Designing a Minibinder Against a Hemerythrin Domain-Containing Protein

The target is a hemerythrin domain-containing protein from Acidithiobacillaceae.

Target sequence: MHQIGEAAAPSFTAPVAMLRACHQRILQQCDTLERLPSYIAEHGADEQVRQAAGKILRYFSQAGLAHHEDEEEQLFPWLLAQPTFPEDLRKMLRNLIQEHRQLDAAWAELAPDLRVLEAGGQIRWLHIAPFVTIHRRHIVVENEHIFPVAEALLDAETAQRIGMQMAERRRLGGES

Starting binder sequence: SREEEAQEIWEEALKEMKELDKILDKLKKELREIAKESGAEGSKAVMKLLNKIDDVQDEEWSLPWEVMAFLARIQ

All structures and effects on binding described here are computed predictions, not measurements.

The first step is M17Y, in the binder's first helix, where Met17 makes no steady contact with the target. The mutation is predicted to strengthen binding. Tyr17 only grazes the target's Arg25, but the binder's Trp10 now rests against target Ala14, so the larger ring may help this helix settle on the surface. The M17Y design becomes the running best.

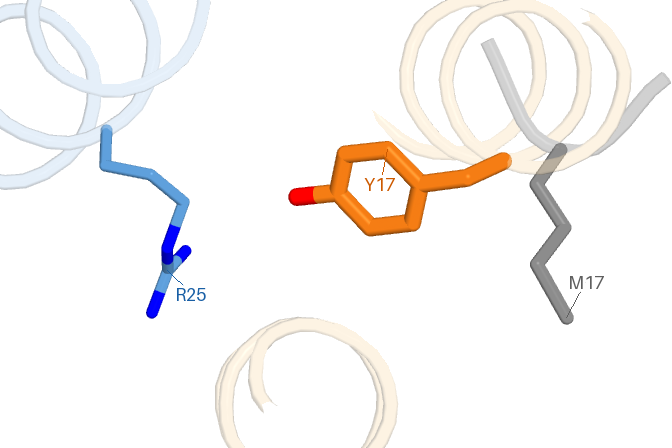
M17Y beside target Arg25, with the old side chain in gray, the new one in orange and the target in blue. These views use one predicted model apiece and draw its polar contacts as dashes; the text counts only contacts that most of the models share.

Step 2, K28Y, replaces a first-helix lysine that brushes target Gln28. Predicted binding weakens sharply. Tyr28 only skims the target's Gln28, Asp31 and Thr32. Although the second helix gains contacts, binder Asp21 loses its hydrogen bond to target Gln28 and binder Leu14 leaves target Met18. A rigid ring probably suits this polar patch poorly, and Lys28 stays.

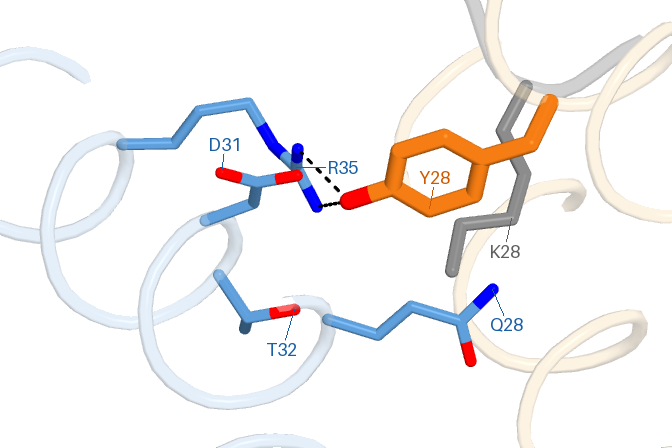
K28Y with target Gln28, Asp31, Thr32 and Arg35.

Step 3 tries Q57M in the second helix, where Gln57 lightly touches target Arg25 and Gln28. Affinity is expected to stay about the same. Met57 lies against target Gln28, but the binder's Asp25 loses its hydrogen bond to that residue and sits near the like-charged target Asp31. Gain and loss may cancel, and the mutation is not kept.

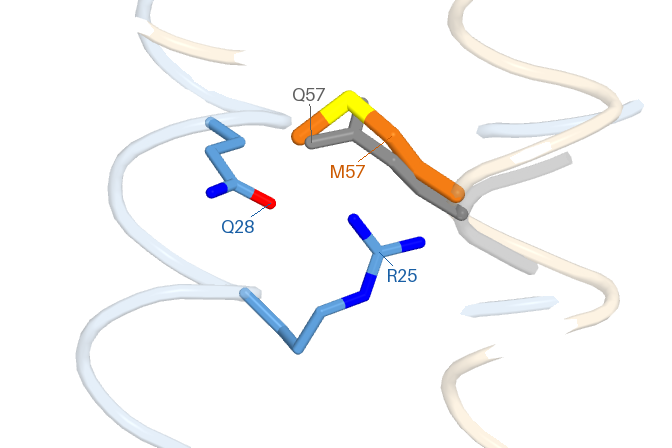
Q57M with target Arg25 and Gln28.

In step 4, W65F changes a second-helix tryptophan that rests on the target's Met18, Met166 and Arg170. The variant is predicted to bind worse. Phe65 keeps those partners and adds target Cys22 and Leu172, while binder Leu14 parts from target Met18. Touching more residues need not mean fitting better, and the broader tryptophan ring may cover this largely nonpolar patch more fully. Trp65 is retained.

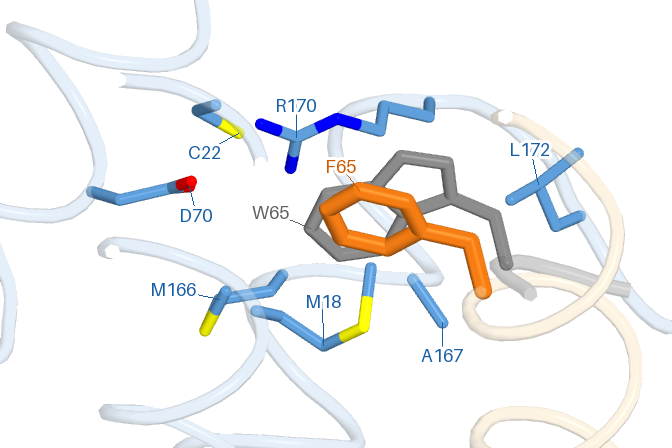
W65F among target Met18, Cys22, Asp70, Met166, Ala167, Arg170 and Leu172.

Step 5, D58N, removes the charge from a second-helix aspartate that forms a salt bridge with target Arg25. Predicted binding is essentially unchanged. Asn58 hydrogen-bonds to the same arginine, which suggests that a neutral polar partner serves about as well. The running best keeps Asp58.

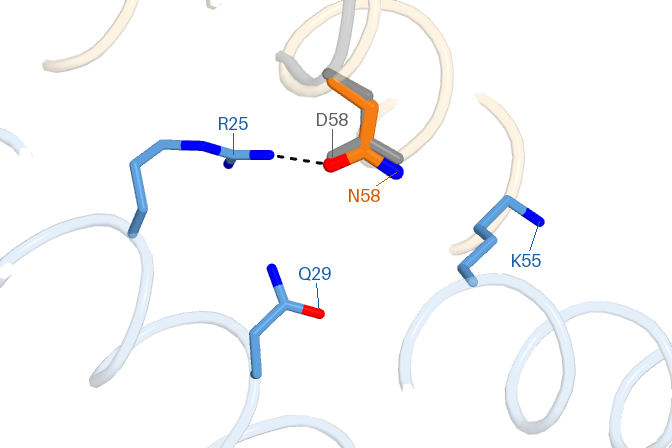
D58N with target Arg25, Gln29 and Lys55.

Step 6 is E11M, at a first-helix glutamate in faint contact with target Pro10. It has no clear effect on expected affinity. Met11 makes an equally faint contact with target Ser11, and binder Leu14 loses touch with target Met18. The position seems too peripheral for a hydrophobic side chain to help, and Glu11 remains.

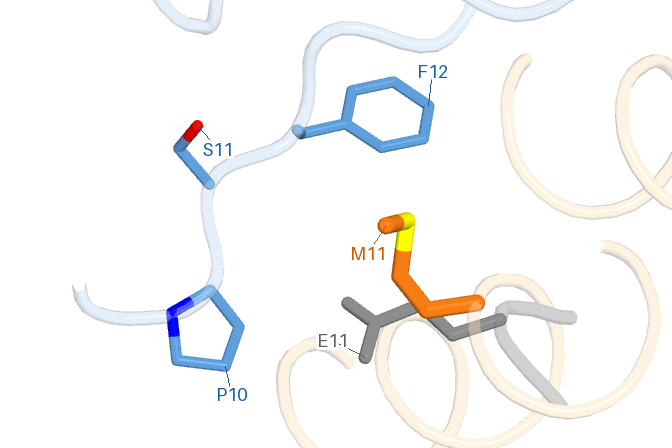
E11M near target Pro10, Ser11 and Phe12.

Step 7 returns to the binder's Asp58 and its salt bridge to target Arg25, this time with D58S. The variant is predicted to bind about as well as the running best. Ser58, like asparagine, hydrogen-bonds to the arginine, so neither the charge nor the length of aspartate appears essential. Serine is not adopted.

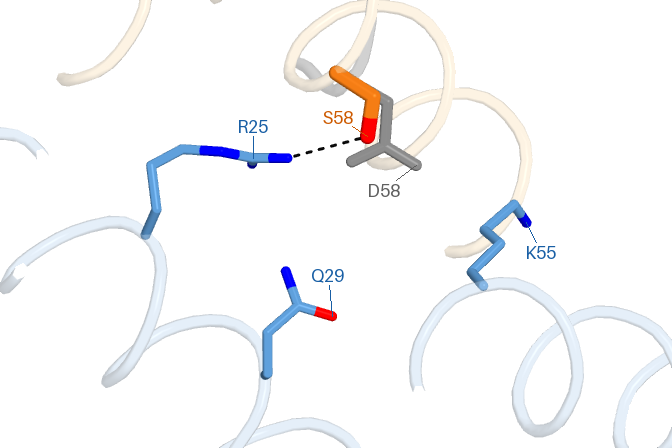
D58S with target Arg25, Gln29 and Lys55.

Step 8 introduces N51D in the second helix, where Asn51 hydrogen-bonds to both the side chain and the backbone of target Gln48. The mutation is expected to reduce affinity greatly. Asp51 forms a salt bridge and a backbone hydrogen bond with target Lys55, but the bonds to Gln48 disappear. An amide can donate hydrogen bonds whereas a carboxylate cannot, which likely explains why the new charge pair is a poor exchange. Asn51 stays.

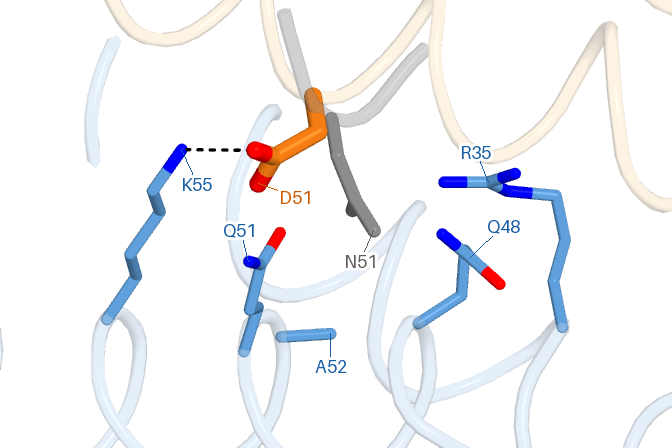
N51D with target Arg35, Gln48, Gln51, Ala52 and Lys55.

Step 9, R73K, alters an arginine near the binder's C-terminus that has no steady target contact. Predicted binding holds level. Lys73 hydrogen-bonds to the backbone of target Gly173 and lies along Gly173 and Ser176, while binder Trp65 reaches target Leu172. Contacts with the target's very end may be too mobile to add much, and the mutation is set aside.

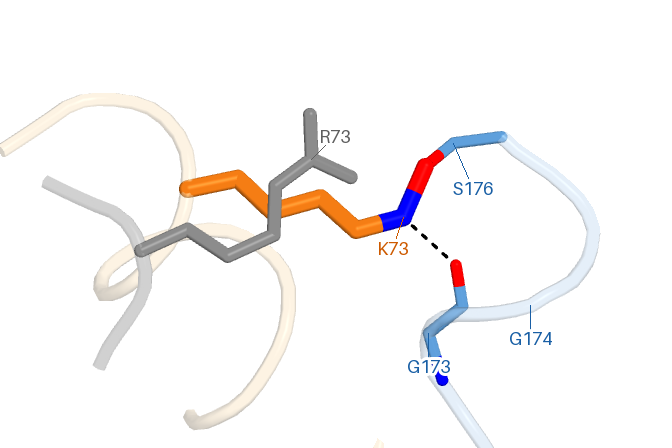
R73K with target Gly173, Gly174 and Ser176.

Step 10 tests Q57Y, again replacing the binder glutamine that grazes target Arg25 and Gln28. This is predicted to weaken binding. Tyr57 presses against both residues and hydrogen-bonds to Gln28, so the contacts alone do not explain the result. Perhaps the space between these polar side chains accommodates flexible glutamine or methionine more easily than a ring. Gln57 is kept.

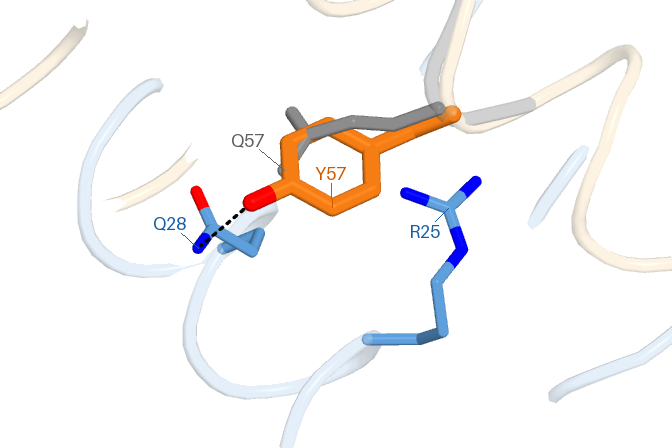
Q57Y with target Arg25 and Gln28.

Step 11 combines D54N, Q57M and M68Y in the second helix. Beforehand, Asp54 forms a salt bridge with target Arg35 and leans on target Lys55, Gln57 skims target Arg25 and Gln28, and Met68 touches target Ala167. Together the mutations are expected to reduce affinity. Asn54 hydrogen-bonds to target Thr32, Met57 meets target Gln28, and Tyr68 lies against target Met18 and Gly163. Binder Asp25 again gives up its hydrogen bond and nears target Asp31, and binder Leu14 leaves target Met18. Since Q57M alone is roughly neutral, the lost salt bridge or the bulkier Tyr68 may be responsible, but their effects cannot be separated. None is carried forward.

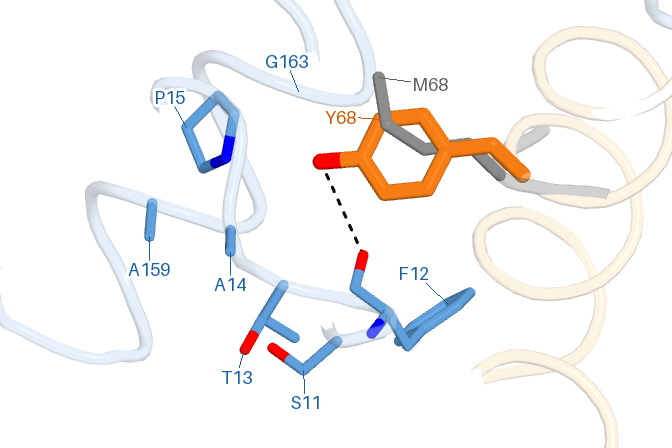
M68Y with target Ser11, Phe12, Thr13, Ala14, Pro15, Ala159 and Gly163.

Step 12 makes K48Q, at a second-helix lysine that lies against the target's Gln48. The variant is predicted to bind much worse. The new glutamine keeps that contact, while the hydrogen bond to target His43 passes from binder Ser43 to the backbone of binder Gly42. Such modest changes do not readily account for so large an effect, though the lysine's charge or length may matter. Lys48 stays.

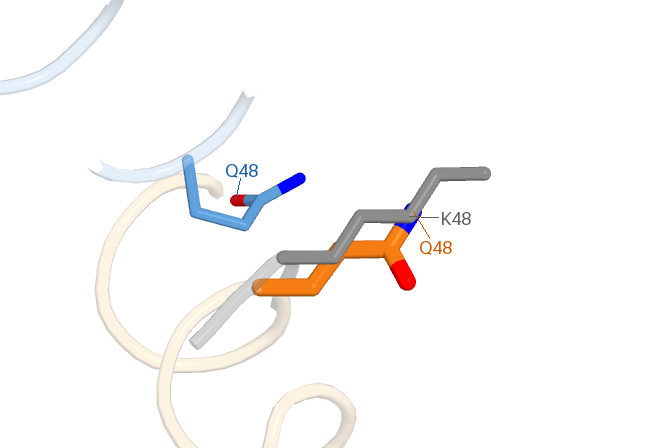
K48Q with target Gln48.

Step 13, E3V, concerns a glutamate near the binder's N-terminus with no steady target contact. Predicted binding weakens. Val3 makes no steady contact either, but the whole binder shifts. Its Trp10 leaves target Ala14 and Met18, its Leu14 moves from target Met18 to Ala9, and its Lys28 approaches the like-charged target Arg35, to which binder Asn51 now hydrogen-bonds. Valine favors helices less than glutamate does and may unsettle the start of this one. Glu3 is retained.

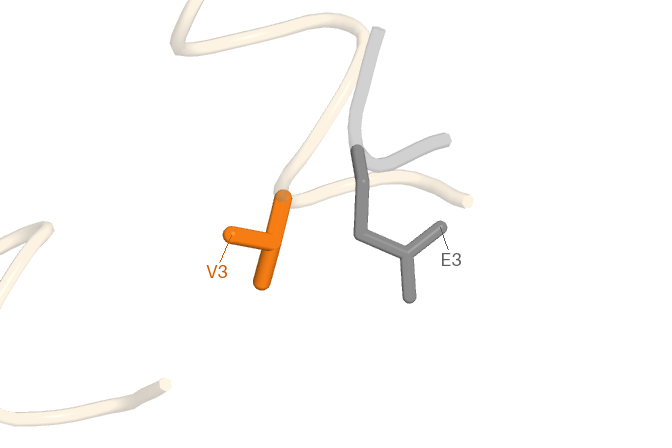
E3V with the old binder laid onto the new pose, and no target residue close enough to be drawn.

Step 14 brings together R32D in the first helix with A40S and A72L in the second. Arg32 sits close to the similarly positive target Arg35, Ala40 brushes target Glu42 and His43, and Ala72 touches target Met164. The combination is expected to enhance affinity. Asp32 turns a repulsion into a salt bridge with Arg35, Ser40 keeps the same light contacts, and Leu72 spreads across target Gln160, Gly163 and Met164. Elsewhere, binder Glu3 and Trp10 reach target Pro10 and Ala17 respectively, binder Leu14 leaves target Met18, and binder Lys28 nears Arg35. Charge pairing and fuller packing are both plausible causes, but no single mutation can be credited. All three enter the running best.

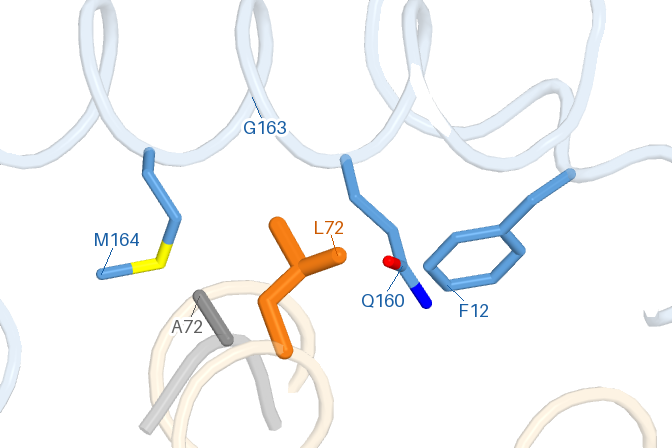
A72L with target Phe12, Gln160, Gly163 and Met164.

Step 15 is W61L, at a second-helix tryptophan spanning the target's Met18, Ala21, Cys22 and Arg25. The new design is predicted to bind better. Leu61 retains only the contact with Arg25, but binder Leu14 and Tyr17 now settle against target Ala17 and Ala21 respectively, and binder Asp54 forms a salt bridge with Arg25. The new contacts of Glu3 and Trp10 lapse, as does one between binder Trp65 and target Cys22. The smaller side chain may leave room for the first helix to approach. The mutation is kept.

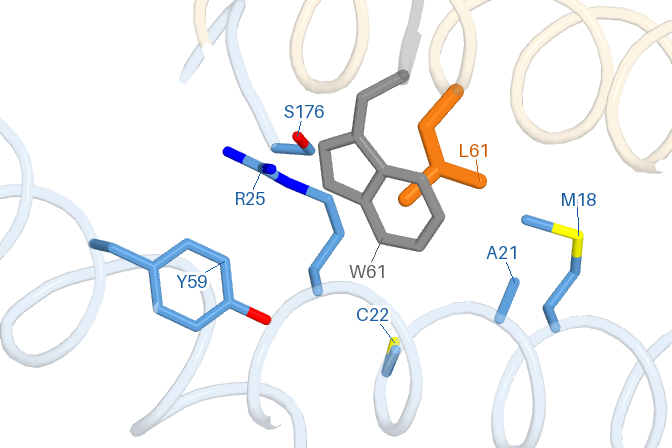
W61L with target Met18, Ala21, Cys22, Arg25, Tyr59 and Ser176.

The best design overall carries M17Y, R32D, A40S, W61L and A72L. It is predicted to bind far better than the starting design, and its interface is modelled with confidence.

Final binder sequence: SREEEAQEIWEEALKEYKELDKILDKLKKELDEIAKESGSEGSKAVMKLLNKIDDVQDEELSLPWEVMAFLLRIQ

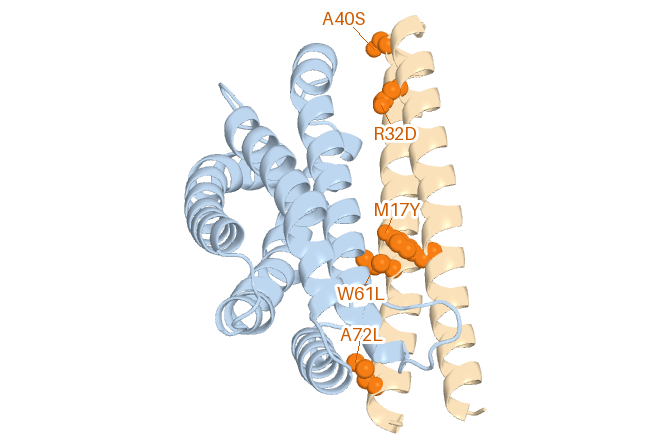
The final complex, with the target in pale blue, the binder in pale orange and the side chains that differ from the start as orange spheres.

The predictions favor a binder that covers the target's nonpolar surface with side chains of fitting size. Binder Trp65, preferred over phenylalanine, lies across target Met18, Met166 and Arg170, with binder Trp10 over target Ala14 and Met18. Tyrosine is favored at binder position 17, against target Ala21, and leucine over tryptophan at position 61, against target Arg25. Binder Leu72 covers target Met164, although it is tested only in combination.

On the polar surface, the predictions most strongly favor keeping binder Asn51, whose amide bonds to target Gln48, along with Lys48 and Lys28. Acidic binder residues meet the target's positive charges: Asp32 pairs with Arg35, Asp55 with Lys55, and Asp54 and Asp58 with Arg25, though asparagine or serine does about as well at 58. Binder Asp21 and Asp25 hydrogen-bond to target Gln28.

The changes to avoid in the binder are tyrosine at 28 or 57, aspartate at 51, glutamine at 48, phenylalanine at 65, valine at 3, and the combination of D54N, Q57M and M68Y. Added contacts alone do not reliably raise predicted affinity, so each side chain is best judged together with its effect on its neighbors.